Mutating a nanobody against the energy transducer TonB

The target was the energy transducer TonB from the Chryseobacterium group, possibly a single domain of it: MKIKITLIGLLLSIISYAQELPTTGVQTYSQNTKESKTNNNKVYTDVEQAPEFPGGINAFRKKFAENLDLSKIEAKGVVSSELSFTIEKDGTLTDLKAEGKNAQFNSSVIAAVKSIKMKWIPGKMDGGYVRSTFKMPLRMAFE

The starting nanobody, numbered sequentially along its chain, was: QVQLQESGGGLVQAGGSLRLSCAASGNTFSIYIMGWYRQAPGKEREFVAAISRRGSAAYADSVKGRFTISRDNAKNTVYLQMNSLKPEDTAVYYCASLFDGYWGQGTQVTVSS

In silico complex, binder last:
Amino acid sequence: MKIKITLIGLLLSIISYAQELPTTGVQTYSQNTKESKTNNNKVYTDVEQAPEFPGGINAFRKKFAENLDLSKIEAKGVVSSELSFTIEKDGTLTDLKAEGKNAQFNSSVIAAVKSIKMKWIPGKMDGGYVRSTFKMPLRMAFE
Amino acid sequence: QVQLQESGGGLVQAGGSLRLSCAASGNTFSIYIMGWYRQAPGKEREFVAAISRRGSAAYADSVKGRFTISRDNAKNTVYLQMNSLKPEDTAVYYCASLFDGYWGQGTQVTVSS
């Protein structure tokens, strides 16, 4: 007899603060470096301070789940998707994608995120806001 | 955390109806996706229906058109209206919180022919 432990859970984003260990040396004031370092078009995958939803990731998860439309999803087996987007320097989202095998689930994921009107706090590098990526794996078990 | 208590099960003849209730206690019901699963003797547990906080619902193909899931967020309660019951619907029915994996203790539904 198999006990299926269905992992209905939020997987943490891999875009996280934990990849950025502060150096022990104070990066003091290479002001010339500061003036030349941020590229307005670059999208960072590793940042010193991760982007953050107001109220934290659990607040984002709650808003997302509230707005998820189940009615068009074919409810068979496990559906999964990787949600990704870019957090802009003004906290708006671009490049919103949901990648998975179930197109209806992907569409519901994208629509749920678009329904969330609060802006993100952008990621930071060298004291300035940067464009950065966010990814969150999503899973729902209909079994 | 969350405690889930099912009620409303019983014995019913084929073609009949039952309404199950799931009362939730705790601070997470109003924001989570809730659902019903069932397990017949000797079979694996299977999905029946799920409902979002805003009322959108998904159903297993075997119950679509016969069962309706609903919720009352003010009462922290989820319902399963089961119509046109068949002997194949005989099972223990469990209420669940789909993202957190909380489960009720189950309520027996027996459909006689």

Every structure and effect described here came from computer prediction, and none was measured.

Carrying I31N, S52D, R54Q and L98F, the first mutant was predicted to attach far less firmly than the starting nanobody, which remained the working design. The binder's Arg54, in CDR2, had formed a salt bridge with target Glu66 and hydrogen bonds to the Glu66 backbone and Asn67. The other replaced residues had made little or no contact. Losing the arginine's charge was a plausible cause, but the mutations came together and the mutant could not be placed reliably.

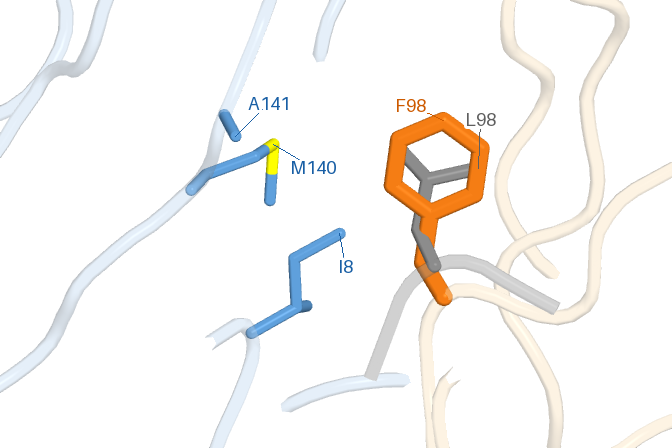
L98F, laid onto the earlier pose near target Met140 and Ala141, with the old side chain gray, the new one orange and target residues blue. Throughout, dashed lines are the polar contacts of just the one model drawn; a bond that most other predictions lack is treated as absent in the text.

Given R54Y alone, the mutant was expected to fall far short of the working design in binding, and it had no dependable docked position. Tyrosine can donate a hydrogen bond but has no positive charge, so the arginine's pairing with target Glu66 probably helped anchor the complex.

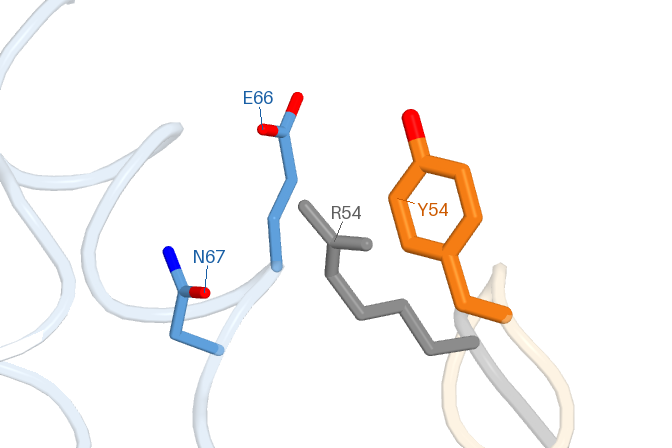
R54Y beside target Glu66 and Asn67.

Next to the working design, the I51L mutant was predicted to bind worse. Both side chains only grazed target Leu70 from CDR2, yet binder Asp61 lost its salt bridge to target Lys76, and binder Phe99 its contact with target Ala65. The local contacts did not explain this, so the effect may have been indirect.

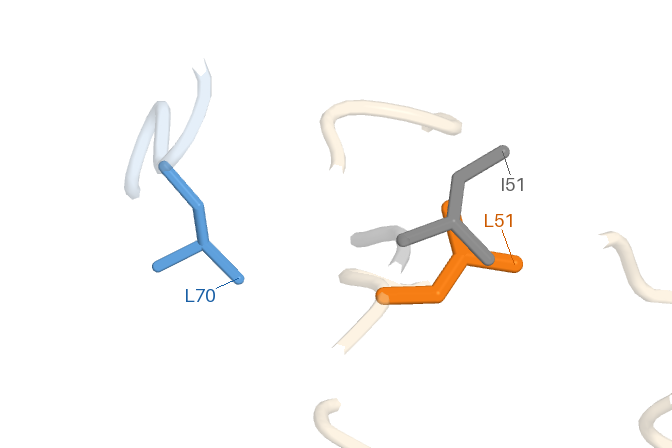
I51L beside target Leu70.

Computed affinity following I31T, R53Y, A58I and G101T turned out higher, and this mutant became the working design. In CDR2, Ala58 had touched only target Leu70, whereas isoleucine also reached Ile73, Ala75 and Phe142, a hydrophobic patch suited to a larger nonpolar side chain. Binder Tyr53 lay against target Glu66 without the arginine's salt bridge, and positions 31 and 101 still made no steady contact. Binder Phe29 and Asp100 engaged target Arg61, while the salt bridge to target Lys76 disappeared. No single mutation could be credited.

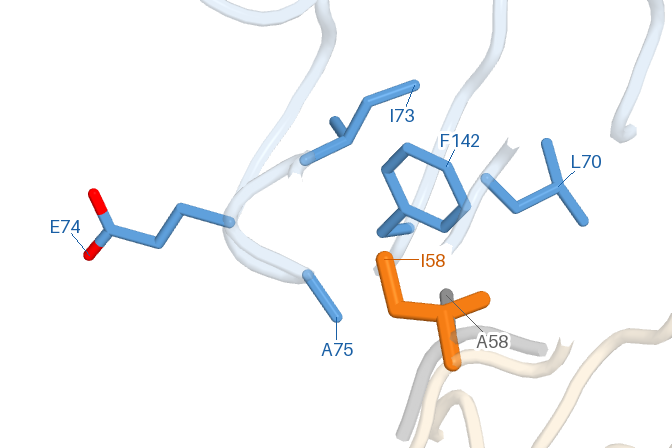
A58I among target Leu70, Ile73, Ala75 and Phe142.

The modelled interaction of the A50N, R54K, L98K and F99S mutant lost much strength against the working design, and its placement was uncertain. Binder Ala50, Leu98 and Phe99 had lain near or against nonpolar target residues, including Leu70, Met140 and Ala65, and all became polar or charged. Lys54 kept the charge but lacked arginine's broad hydrogen-bonding group. Any of these could have contributed.

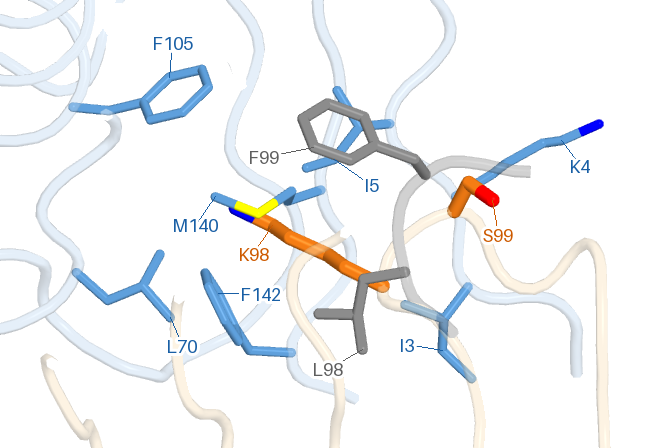
L98K and F99S, laid onto the earlier pose near target Leu70, Met140 and Phe142.

Carrying S52N, the binder was predicted to attach about as firmly as the working design and was not kept. In CDR2, serine had rested on target Leu70, while asparagine hydrogen-bonded to the backbone of target Glu66 and Leu68. With CDR1 contacts also rearranging, the gains and losses apparently cancelled.

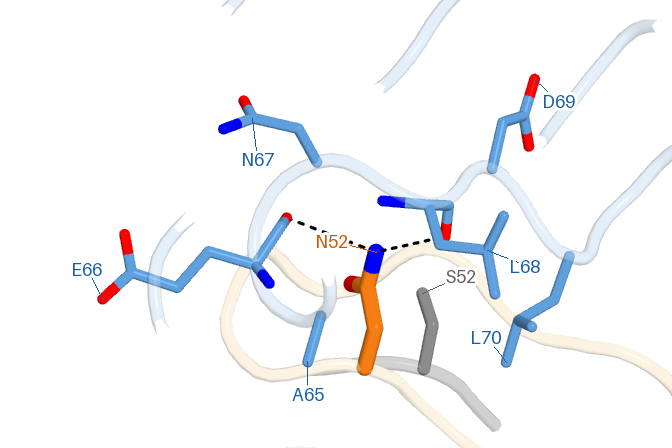
S52N beside target Glu66, Leu68 and Leu70.

Given S56I, the mutant was expected to bind far more weakly than the working design. Ser56, in CDR2, had hydrogen-bonded to target Asp69 and the Leu70 backbone, whereas isoleucine only leaned on target Ser71. A bulky, branched side chain seemed a poor fit against this polar stretch of loop.

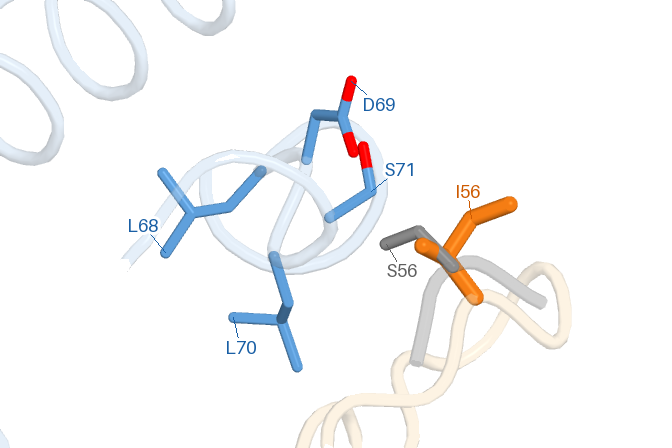
S56I beside target Asp69, Leu70 and Ser71.

Next to the working design, the A50R mutant bound far worse in the model. The small CDR2 alanine had just brushed target Leu70. Arginine pressed on target Phe142 and the binder shifted, gaining contacts with target Met140 and Ala141 but losing CDR1 contacts with Lys62, Glu66 and Leu68. This nonpolar spot probably had no room for a long, charged side chain.

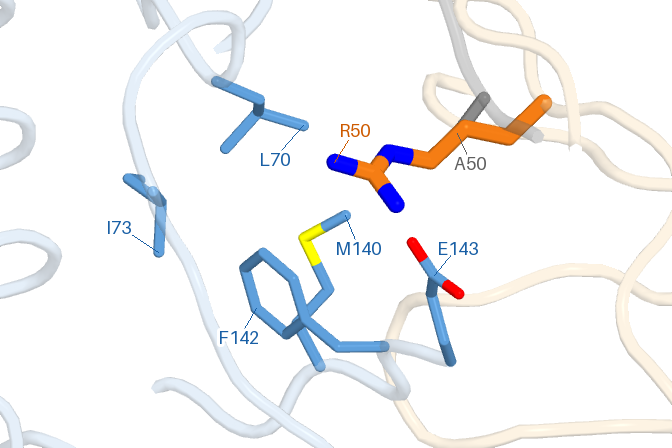
A50R near target Leu70 and Phe142.

Predicted affinity following F29Q, R54E, S97L and T101H turned out much lower, with no trustworthy arrangement of the complex. Binder Phe29 had lain against target Arg61 and Lys62, while positions 97 and 101 had no steady partners. Glu54 would have put a negative charge next to target Glu66, a likely penalty, though not one tested alone.

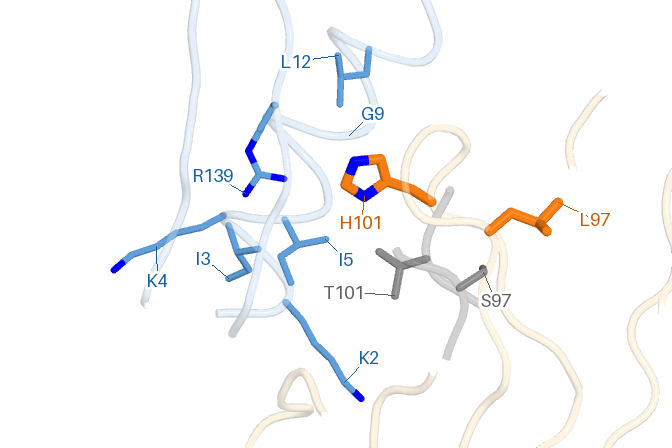
T101H and S97L near target Lys2, Ile3, Lys4, Ile5 and Arg139.

The modelled interaction of the I33P mutant gained strength, making it the new working design. In CDR1, isoleucine had packed against target Leu68 and Leu70, which proline touched only lightly. Binder Thr31, however, now hydrogen-bonded to the backbone of target Lys62 and lay against Glu66, as binder Phe29 and Tyr32 gave up contacts on that helix. Proline restricts the backbone, so it may have helped by reshaping the loop.

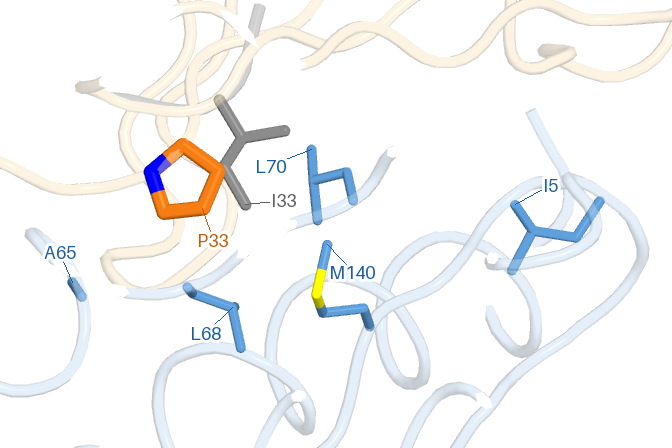
I33P near target Ala65, Leu68 and Leu70.

Carrying I58V, the binder was predicted to hold on about as firmly as the working design, which kept its isoleucine. Valine no longer reached target Ile73 or Glu74 but still met Leu70, Ala75 and Phe142, suggesting that these were the part of the patch that mattered.

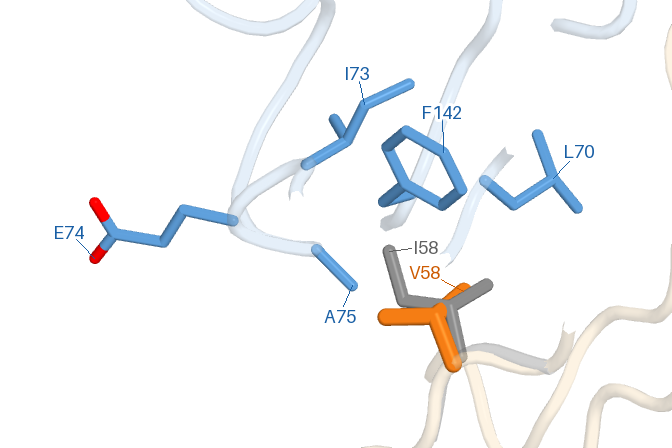
I58V among target Leu70, Ile73, Ala75 and Phe142.

Given S56G, the mutant was expected to roughly equal the working design in binding, and it was not carried forward. Glycine gave up the serine's hydrogen bonds to target Asp69 and Leu70, while binder Pro33 settled against target Leu70 and Met140. Read alongside S56I, this suggested that small size mattered more here than the hydroxyl.

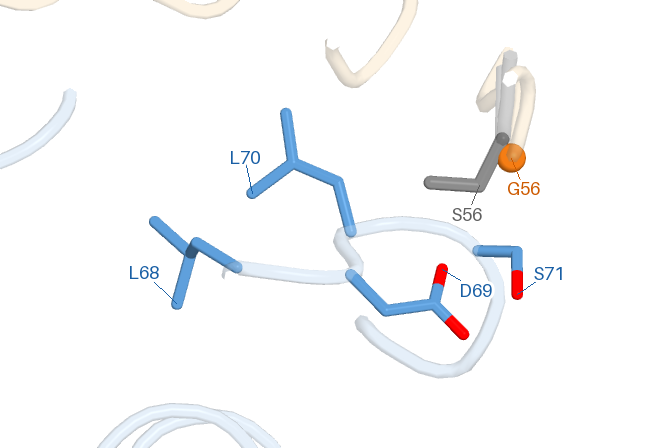
S56G beside target Asp69, Leu70 and Ser71.

Next to the working design, the P33V mutant was predicted to bind far worse. Valine, like proline, made only glancing contact with the target. Binder Thr31 lost its hold on target Lys62 and Glu66, and binder Phe29 and Tyr32 resumed their earlier contacts. This reversal supported the idea that proline set the shape of CDR1.

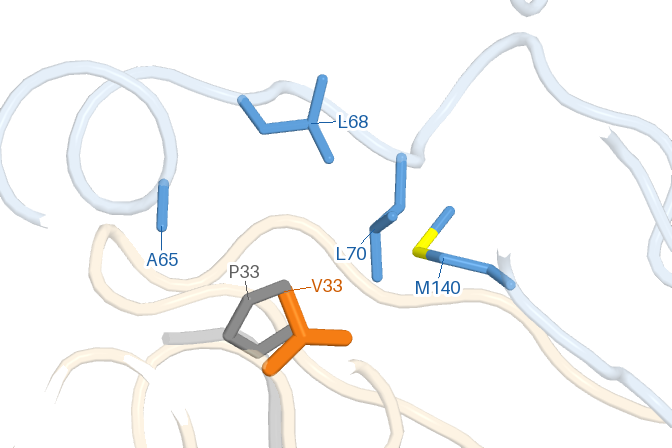
P33V near target Leu68, Leu70 and Met140.

Computed affinity following Y53K turned out far lower, and the mutant found no reliable binding position. The CDR2 tyrosine had lain against target Glu66. Lysine might have paired with that acid, but a positive charge was apparently no substitute for the ring.

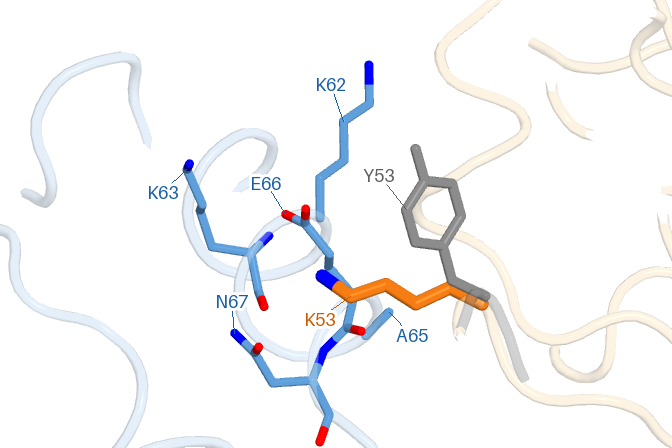
Y53K, laid onto the earlier pose near target Lys62, Ala65 and Glu66.

The predicted interaction of the Y53L mutant lost much of the working design's strength, again without a well-defined complex. Hydrophobic bulk alone therefore seemed insufficient against target Glu66. Tyrosine and the original arginine both offer a long reach and a flat group, which may be what this helix surface needed.

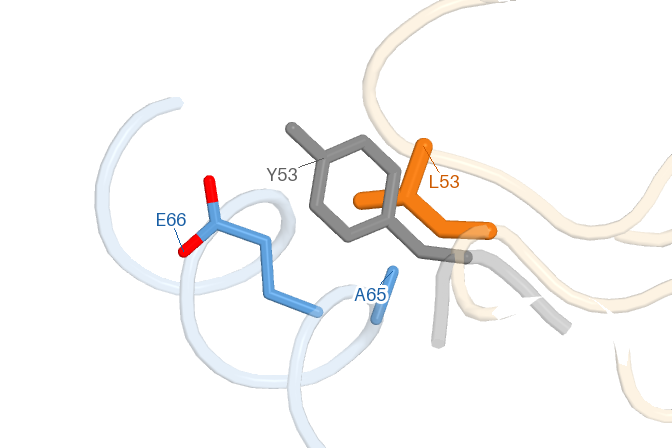
Y53L beside target Ala65 and Glu66.

Carrying F99L, the binder was predicted to attach more firmly, and it became the working design. In CDR3, leucine met the same target residues as phenylalanine: Phe64, Ala65, Leu68 and Met140. Binder Ser30 gained a hydrogen bond to target Lys62, while binder Ile58 lost touch with target Ile73. The smaller, more flexible side chain may have fitted this hydrophobic pocket between helix and strand more comfortably.

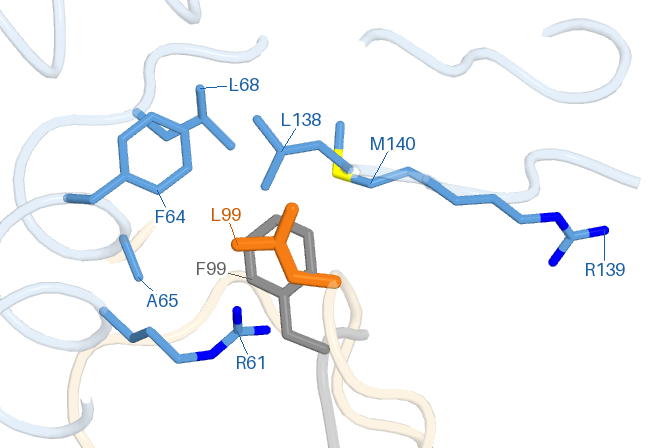
F99L among target Phe64, Ala65, Leu68 and Met140.

Given I58F, the mutant was expected to fall far below the working design in binding. Of the isoleucine's target partners, phenylalanine kept Phe142 but lost Leu70 and Ala75. The binder moved, and its framework Phe47 also left target Ala75. The ring was probably too large for a patch that accepted isoleucine and valine.

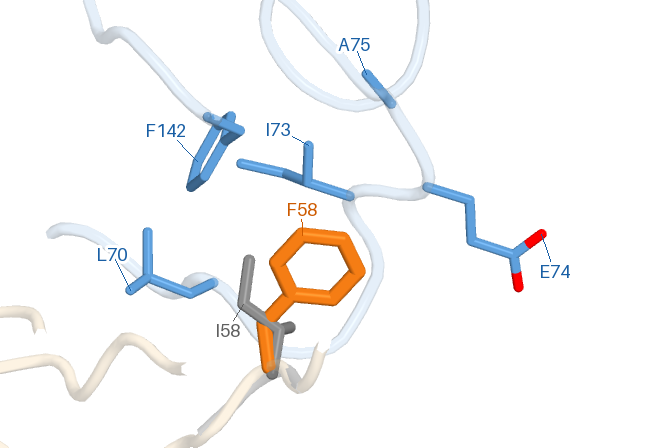
I58F, with the old binder laid onto the new pose, near target Leu70, Ala75 and Phe142.

Next to the working design, the S56R mutant was predicted to bind worse and was set aside. Arginine formed a salt bridge with target Asp69, but the serine's hydrogen bond to the target Leu70 backbone vanished, as did the salt bridge between binder Arg54 and target Glu66. Charge pairing may have softened the cost of bulk compared with isoleucine, without repaying it.

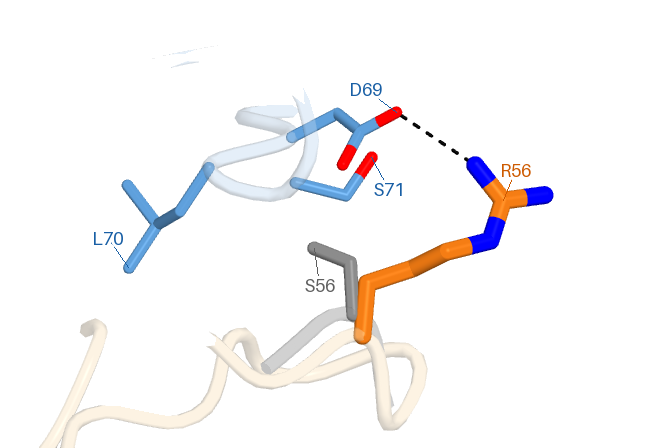
S56R beside target Asp69, Leu70 and Ser71.

The best design overall carried I31T, I33P, R53Y, A58I, F99L and G101T. It had a confidently modelled interface and was predicted to bind far better than the starting nanobody: QVQLQESGGGLVQAGGSLRLSCAASGNTFSTYPMGWYRQAPGKEREFVAAISYRGSAIYADSVKGRFTISRDNAKNTVYLQMNSLKPEDTAVYYCASLLDTYWGQGTQVTVSS

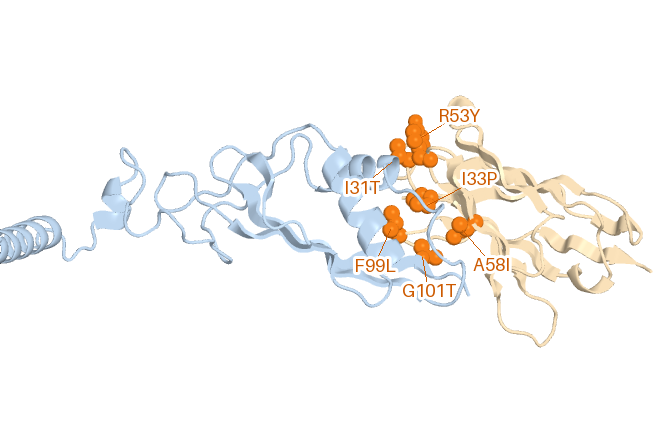
The final complex, with the target pale blue, the binder pale orange and side chains that differ from the start as orange spheres.

Along the target's helix, the predictions favored polar partners: binder Arg54 bonding to Glu66 and Asn67, Tyr53 lying against Glu66, and Asp100 pairing with Arg61. They also favored proline at binder position 33, with the neighboring CDR1 residues hydrogen-bonding to target Arg61 and Lys62.

On the hydrophobic surface, they favored medium-sized aliphatic side chains: leucine at binder position 99 against target Phe64, Ala65, Leu68 and Met140, and isoleucine or valine at 58 against Leu70, Ala75 and Phe142. Binder Leu98 and framework Phe47 extended this packing, and framework Tyr37 bonded to the backbone of target Ala141. Beside the target's Asp69 and Leu70, small residues fared best, with serine or glycine at binder position 56 and alanine at 50.

The predictions argued against replacing binder Arg54 or Ile51, and against lysine or leucine at 53, valine at 33, an aromatic ring at 58, or bulk at 50 and 56, even when it brought a new contact.